The target is an endonuclease domain-containing protein from a Deltaproteobacteria bacterium, and the sequence used may be just one domain of it. Its binding site is largely helical, combining charged and polar side chains with patches of nonpolar surface. The binder is a nanobody of 119 residues, numbered sequentially along the chain. All structures and changes in binding described here are computational predictions, unconfirmed by measurement.

Target sequence: MSKANRFTLRERARQLRRDQTVAEKTLWARLRSRQLNGFKFRRQFVIGHFITDFCCCKQRLVVVEIDGGQHASKTATDETRSAFLRSRGYKVLRFWDNEVFENIDGVLEQIAQALNDAARNQNPHPFPSPSGRGL

Starting nanobody: QVQLVESGGGLVQAGGSLRLSCGASGTLSSFNALGWYRQASGKQRELVASITSGGRTKYADSVKGRFTISRDNAKNTVYLQMNSLKPEDTAVYYCKAFEYRRGESTYYWGQGTQVTVSS

Here is the predicted structure of the unmutated complex.
């Protein structure tokens, strides 16, 4: 492979990482400082052994994740991560980086709806049972 | 400062093809996302296709397999190749760009180009 081909691949990989970083910054600029209906989000919040992108963890159990090129595949690891977060009672919202760029207001509406649904119930969140025992 | 200008619209028979172009007055590679939106008479503007600087694409379900978004940084142009056109593709098509710079998000829109698909 020529040096030009390696530079092109490196440039694309850098742009994929930049897109995810920009999408995260774009969304954080709208979530920070309780801007979304007074809810407090934290960045890079650890739940178990996973680092989440954004979490409204004390007021509600809502995790927001931004997917990019390095996390785009549907793998067993992605399913395991989501199942773990849900088993801890979290509602997990996932958005692609391009969804943030294309329609930030729609992304925020979905997040707000998830937050409102949890607040409206006022119920203690029942711990879901693993493997269907909570039927 | 950034101006987007669409071209390539027009009248075409159902089953036909068109290629839309969107030229930018700035450097195309500086945008984090580029896309095409359309608005049919009496409807809301909808996303048709988008592409990020890293090459991730997205298509509306109604156009998947028929439309292809691409960009050519050397020509400073983004394209929408539209194949197997249907009358329901009739709309004004808009080019849109997204730029994130120094903590600010900015969107740029073109003026639109009409696409009319006759049966």
């Amino acid at each position: 492979m020529s040096k030009a081909n390696r530079f092109t691949l490196r440039e694309r990989a850098r742009q994929l990482r930049r897109d995810q970083t920009v999408a995260e910054k774009t969304l954080w600029a709208r979530l920070r400082s309780r801007q979304l209906n007074g809810f407090k989000f934290r960045r890079q919040f650890v739940i178990g052994h996973f680092i989440t992108d954004f979490c409204c963890c004390k007021q509600r159990l809502v995790v927001v994740e931004i997917d990019g090129g390095q996390h785009a595949s549907k793998t067993a690891t992605d399913e395991t991560r989501s199942a773990f977060l849900r088993s801890r009672g979290y509602k997990v919202l996932r958005f692609w980086d391009n969804e943030v760029f294309e329609n930030i207001d729609g992304v925020l509406e979905q997040i707000a709806q998830a937050l409102n649904d949890a607040a409206r119930n006022q119920n203690p969140h029942p711990f879901p049972s693993p493997s269907g025992r909570g039927l | 400062q950034v101006q987007l200008v669409e071209s390539g619209g027009g009248l075409v028979q159902a089953g036909g093809s068109l290629r839309l172009s969107c030229g930018a007055s700035g450097t195309l590679s500086s945008f984090n996302a580029l896309g095409w939106y359309r608005q049919a008479s009496g409807k809301q503007r909808e996303l048709v296709a988008s592409i990020t600087s890293g090459g991730r694409t997205k298509y509306a379900d109604s156009v998947k397999g028929r439309f292809t978004i691409s960009r050519d940084n050397a020509k400073n142009t983004v394209y929408l190749q539209m194949n197997s056109l249907k009358p329901e593709d009739t709309a004004v098509y808009y080019c849109k760009a997204f730029e994130y710079r120094r903590g600010e998000s900015t969107y740029y829109w073109g003026q639109g180009t009409q696409v009319t698909v006759s049966s």

One side of the site comprises target residues R12, Q15, L16, R18, D19, V22, K25, T26 and A29. The other comprises the strand residue W96, the helical D97, N98, F101 and E102, and the loop residues G68 and G69. Initially, the binder's CDR2 hydrogen bonds to D19, its CDR1 and CDR3 meet around F101, and its framework reaches E102. Each mutant is made from, and compared with, the best design so far, termed the incumbent.

The N32D+S53Y+G54S mutant's predicted affinity for the target increases. In CDR1, N32 rests against target F101, whereas D32 forms a salt bridge with R18 and touches V22. In CDR2, S53 offers only a hydrogen bond to D19, while Y53 lies along Q15 and R18, hydrogen bonds to R18 and holds D19 through its backbone. S54 keeps the glycine's backbone bond to D19, adds a side-chain bond to it, and reaches R12, Q15 and L16. Charge complementarity and fuller coverage of this helix plausibly account for the gain, though the individual contributions cannot be separated. This mutant becomes the incumbent.

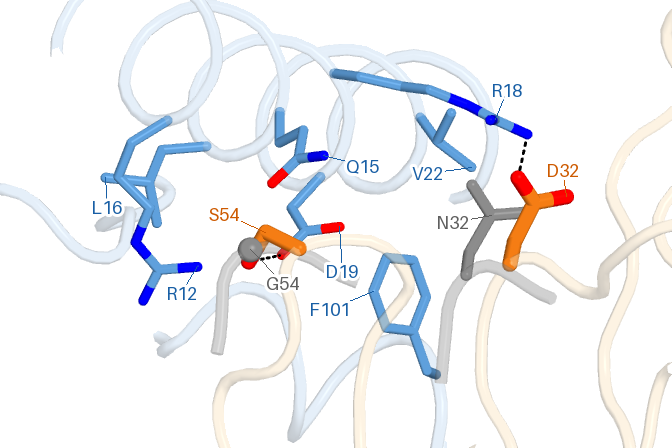
G54S and N32D near target R12, Q15, L16, R18, D19, V22 and F101, with old side chains gray, new ones orange and target residues blue. The close-ups each come from a single predicted structure, whose polar contacts are dashed; some don't hold up in repeat predictions, and the text doesn't count them.

K58Y+R102G is computed to be favorable for binding. K58 in CDR2, which pairs with target E99 in the starting design and E102 in the incumbent, gives way to a tyrosine lying against N98. Target E102 loses its hydrogen bond from binder S50 but gains one from Y37, along with a salt bridge from K96, so the lysine at 58 appears dispensable. Binder position 102, in CDR3, makes no lasting contact as either arginine or glycine. Both substitutions are carried forward.

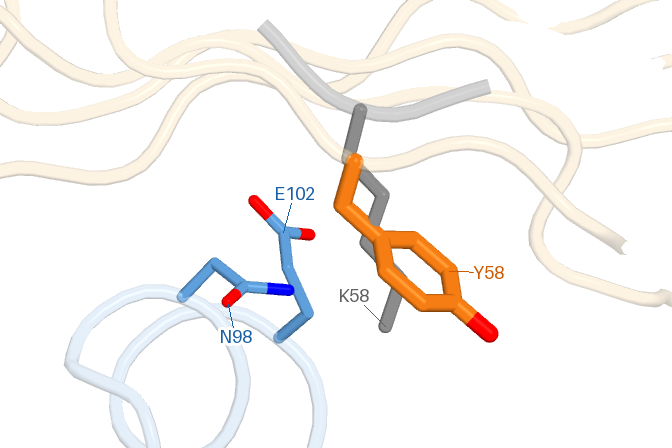
K58Y beside target N98 and E102.

Relative to the incumbent, T52R+Y53H+S54Y sharply reduces predicted binding. No reliable complex emerges, so the new contacts are unknown. All three original CDR2 residues hydrogen bond to target D19, and T52 also touches F101. Arginine and tyrosine may be too bulky to replace the small hydroxyl-bearing residues in this close-fitting turn. The incumbent stands.

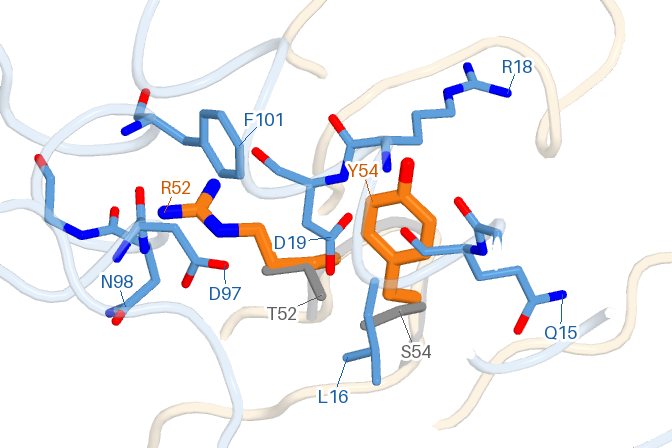
T52R and S54Y laid onto the incumbent's pose, near target Q15, L16, R18, D19, N98 and F101.

The L34Y+Y100F+Y107D mutant is expected to bind the target better. In CDR3, Y100 lies against target V22, K25 and T26, while F100 shifts to K25, T26 and A29. A ring without a hydroxyl may better suit the methyl groups and lysine stem presented there. Y107 hydrogen bonds to the backbone of target F101, which D107 merely grazes, and CDR1 position 34 remains marginal to E102. Binder F98 also loses contact with V22. These contacts explain the gain only in part, and all three substitutions pass into the new incumbent.

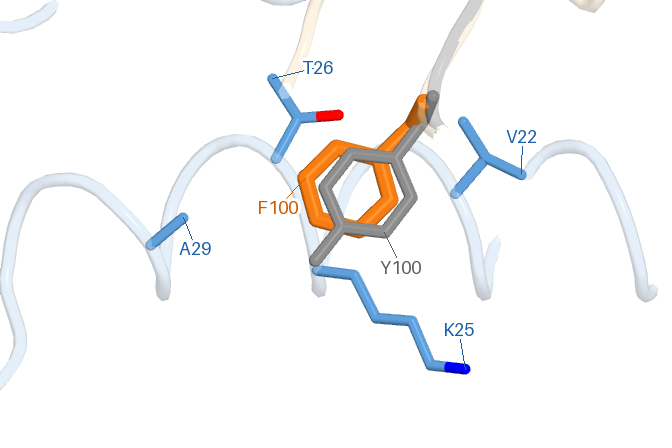
Y100F against target V22, K25, T26 and A29.

D32N+Y53S+Y58R is predicted to be a weaker binder than the incumbent and is set aside. N32 still touches target V22 but lacks the salt bridge to R18, and S53 bonds to D19 while leaving Q15 and R18 uncovered. Binder S30 loses its backbone bond to R18 too. Y58, which by now rests on W96 and N98 and hydrogen bonds to D97, becomes an arginine that contacts N98 and E99 and pairs with E102. The new salt bridge apparently cannot offset these losses.

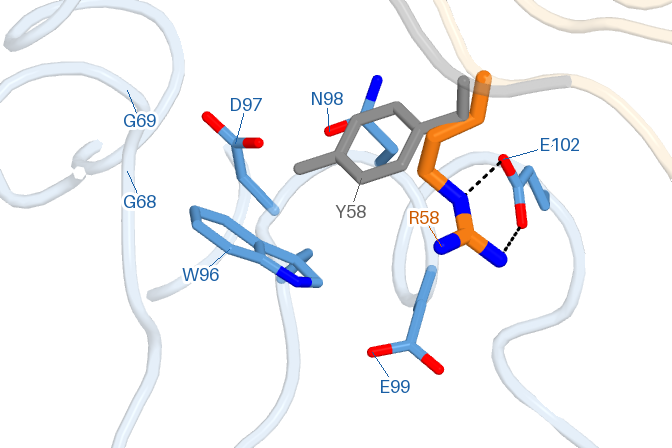
Y58R among target W96, D97, N98, E99 and E102.

With D32Q+S105K, predicted binding falls steeply. The mutant cannot be placed on the target with confidence. Glutamine lacks the charge with which D32 pairs with target R18, while lysine adds length and positive charge at a CDR3 position that only brushes T26. Either could be responsible, and neither is kept.

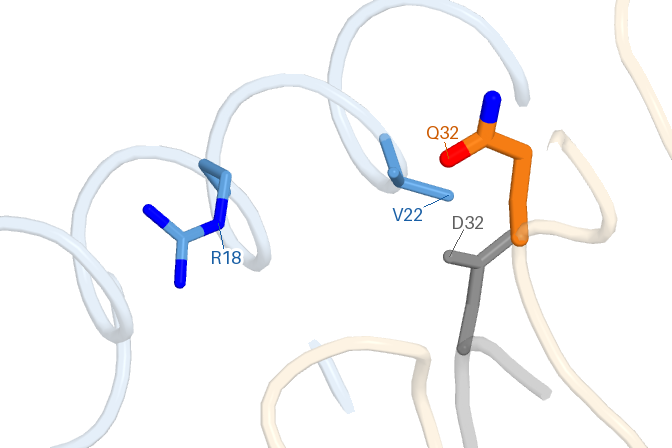
D32Q beside target R18 and V22.

The G35D+Y53F mutant's computed affinity decreases greatly, leaving the incumbent in place. Its binding geometry is unresolved. Phenylalanine retains the ring of Y53 but lacks the hydroxyl available for bonding to target R18. G35, in CDR1, lies at the margin of target E102, where an aspartate could bring both crowding and repulsion between like charges.

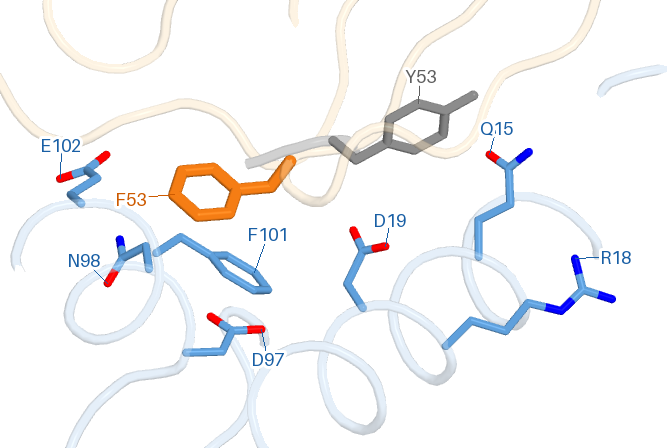
Y53F with target Q15, R18 and D19 among the residues drawn.

Y58S+F100H+S105K is strongly unfavorable in the prediction and is discarded. No dependable model of the complex results. Serine is probably too short to replace Y58 across target W96, D97 and N98, and histidine is more polar than the phenylalanine lying on K25, T26 and A29. S105K again appears only in company, so its own effect is unknown.

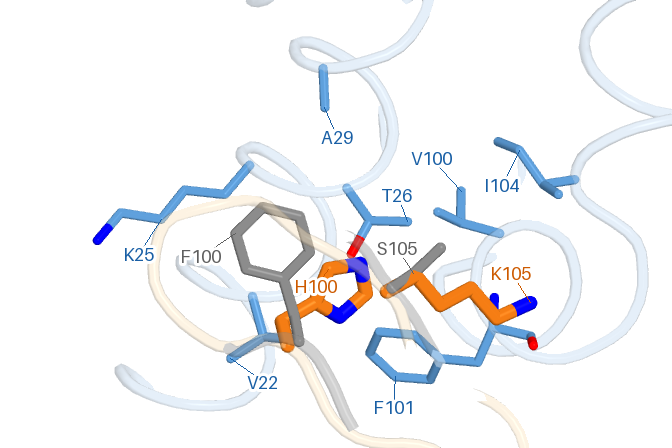
F100H and S105K laid onto the incumbent's pose, near target V22, K25, T26, A29 and F101.

F31I+Y53S+D107N greatly reduces modelled binding and is not retained. Its position on the target is uncertain. F31 in CDR1 and D107 in CDR3 only skim target R18 and F101, respectively, so removal of the Y53 ring from Q15 and R18 is the most evident loss. The peripheral substitutions could nonetheless matter by altering loop shape.

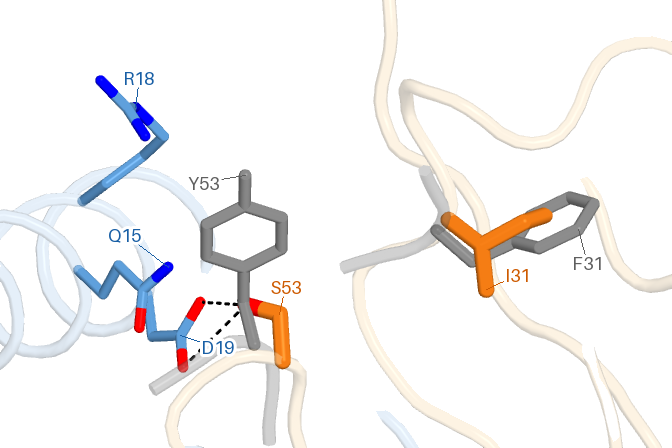
Y53S and F31I near target Q15, R18 and D19.

The Y53S+Y58K+F100Y mutant, which restores three starting residues, is expected to bind far worse. S53 scarcely reaches target D19, K58 abandons W96, D97 and N98 for a salt bridge with E102, and Y100 moves from A29 back toward V22. Binder R56 picks up W96 and N98, but S30 loses its bond to R18. As with arginine at 58, an ion pair seems insufficient compensation when both CDR2 tyrosines are gone. The incumbent is unchanged.

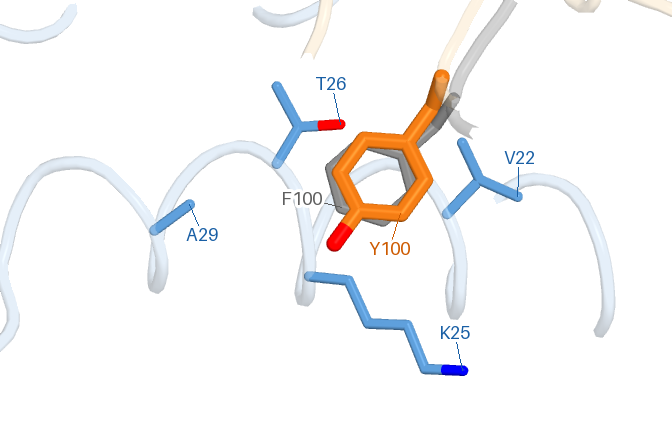
F100Y against target V22, K25, T26 and A29.

Y34M+S54F+F100L is predicted to be a much weaker binder and is dropped. It yields no trustworthy arrangement on the target. Phenylalanine at 54 removes the hydroxyl that bonds to target D19 and, like the earlier tyrosine, may crowd Q15 and L16. Leucine at 100 offers less flat surface to K25, T26 and A29, while Y34 has little direct contact to lose.

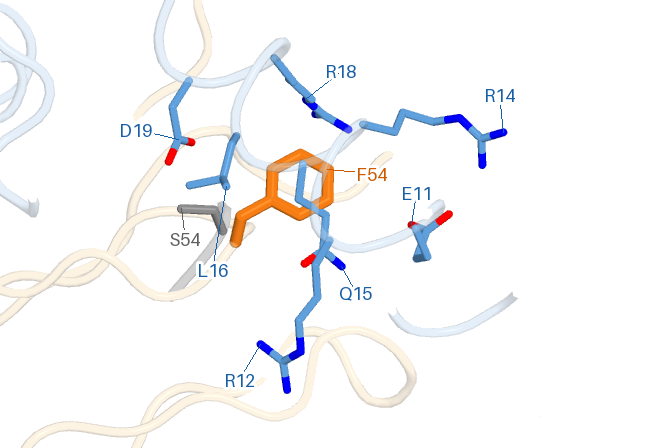
S54F laid onto the incumbent's pose, near target R12, Q15, L16, R18 and D19.

With Y53L+Y58F+S105G, computed binding drops markedly, and the incumbent remains. L53 keeps contact with target R18 and the backbone bond to D19, but loses Q15 and the hydrogen bond to R18. F58 no longer engages W96 or D97 and only grazes N98, while G105 gives up a faint contact with T26. Binder F100 also slips off A29. Hydrophobic bulk alone seems a poor replacement for the tyrosines, which combine packing with hydrogen bonding.

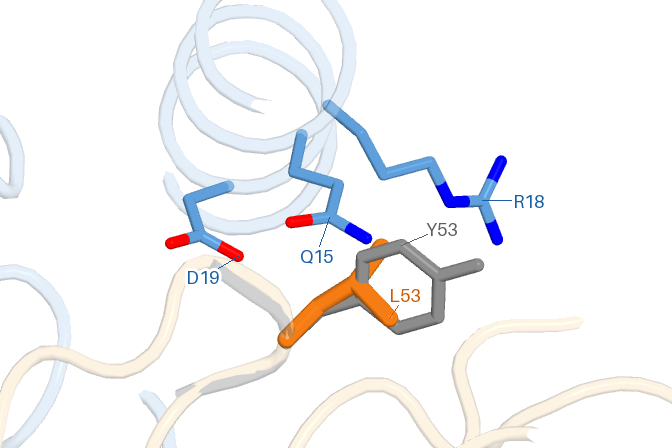
Y53L beside target Q15, R18 and D19.

The Y34N+T52V+F98L mutant's predicted affinity decreases substantially, so it is passed over. Valine resembles threonine in shape and still touches target F101, but without a hydroxyl it loses D19. In CDR3, L98 likewise keeps F101 but relinquishes T26, and N34 makes no persistent contact. The binder's S30 bond to R18 and Y53 contact with Q15 also disappear, suggesting a wider loosening along that helix.

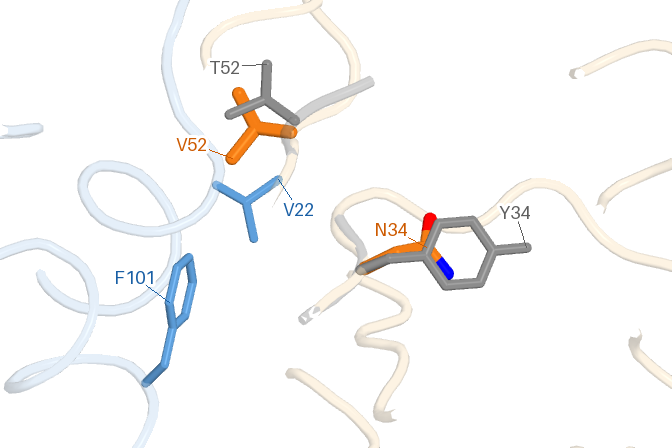
T52V and Y34N near target V22 and F101, with the incumbent laid onto the mutant's pose.

F31W+S50G+Y58R is computed to be highly unfavorable and is not adopted. The model settles on no clear binding mode. Arginine again displaces Y58 from its place on target W96, D97 and N98, glycine removes the CDR2 side chain touching E102, and tryptophan enlarges a residue at the fringe of R18. Their shares of the loss are unknown.

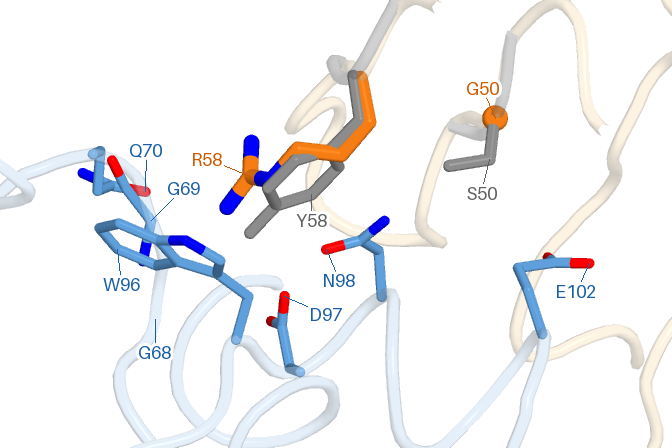
Y58R and S50G laid onto the incumbent's pose, near target W96, D97, N98 and E102.

Relative to the incumbent, Y34K+Y53W+S105L severely reduces predicted binding and is rejected. No credible placement is found. Tryptophan is aromatic but may not reproduce the fit and hydrogen bond of Y53 at target Q15 and R18. Positions 34 and 105 have only glancing contacts, with E102 and T26, which say little about their part in the result.

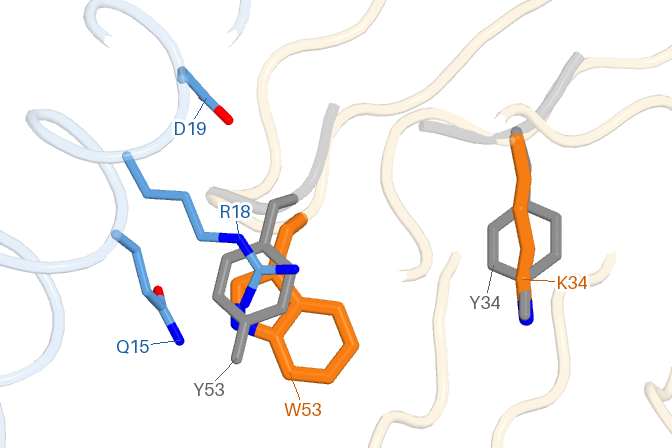
Y53W and Y34K laid onto the incumbent's pose, with target Q15, R18 and D19.

The Y34G+G35R+Y53Q mutant is expected to bind much more weakly, and the incumbent holds. Its contacts cannot be assigned reliably. Glutamine at 53 can hydrogen bond but offers no ring to target Q15 and R18. Although arginine at 35 might complement E102, removing one large side chain and inserting another next to it could disturb the nanobody's own packing.

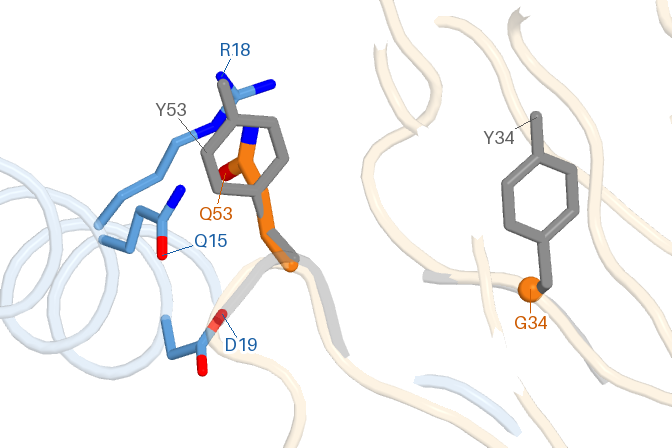
Y53Q and Y34G laid onto the incumbent's pose, with target Q15, R18 and D19.

The best design overall is therefore the fourth mutant, which carries N32D+L34Y+S53Y+G54S+K58Y+Y100F+R102G+Y107D. It is predicted to bind far better than the starting nanobody, and its interface is modelled with confidence.

Final nanobody: QVQLVESGGGLVQAGGSLRLSCGASGTLSSFDAYGWYRQASGKQRELVASITYSGRTYYADSVKGRFTISRDNAKNTVYLQMNSLKPEDTAVYYCKAFEFRGGESTDYWGQGTQVTVSS

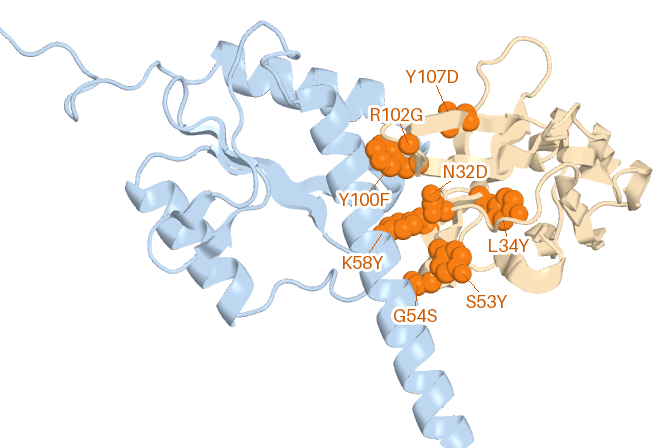
The final complex, with the target pale blue, the binder pale orange and the side chains that differ from the start as orange spheres.

The predictions favor a binder that grips target R18 and D19 with an aspartate at 32, a tyrosine at 53 and small hydroxyl-bearing residues at 52 and 54. They also favor tyrosine at 58, across target W96, D97 and N98, and phenylalanines at 98 and 100, which cover T26 and F101 and the K25 to A29 patch, respectively. Binder R56 pairs with target D19 and D97, while Y37 and K96 hold E102, although none of these is varied. The changes to avoid, on this evidence, are bulk at 52 or 54, a side chain at 35, loss of the charge at 32 and replacement of either CDR2 tyrosine, even by another aromatic. Because every mutant combines substitutions, these preferences are inferred from recurring patterns and are not established for any single position.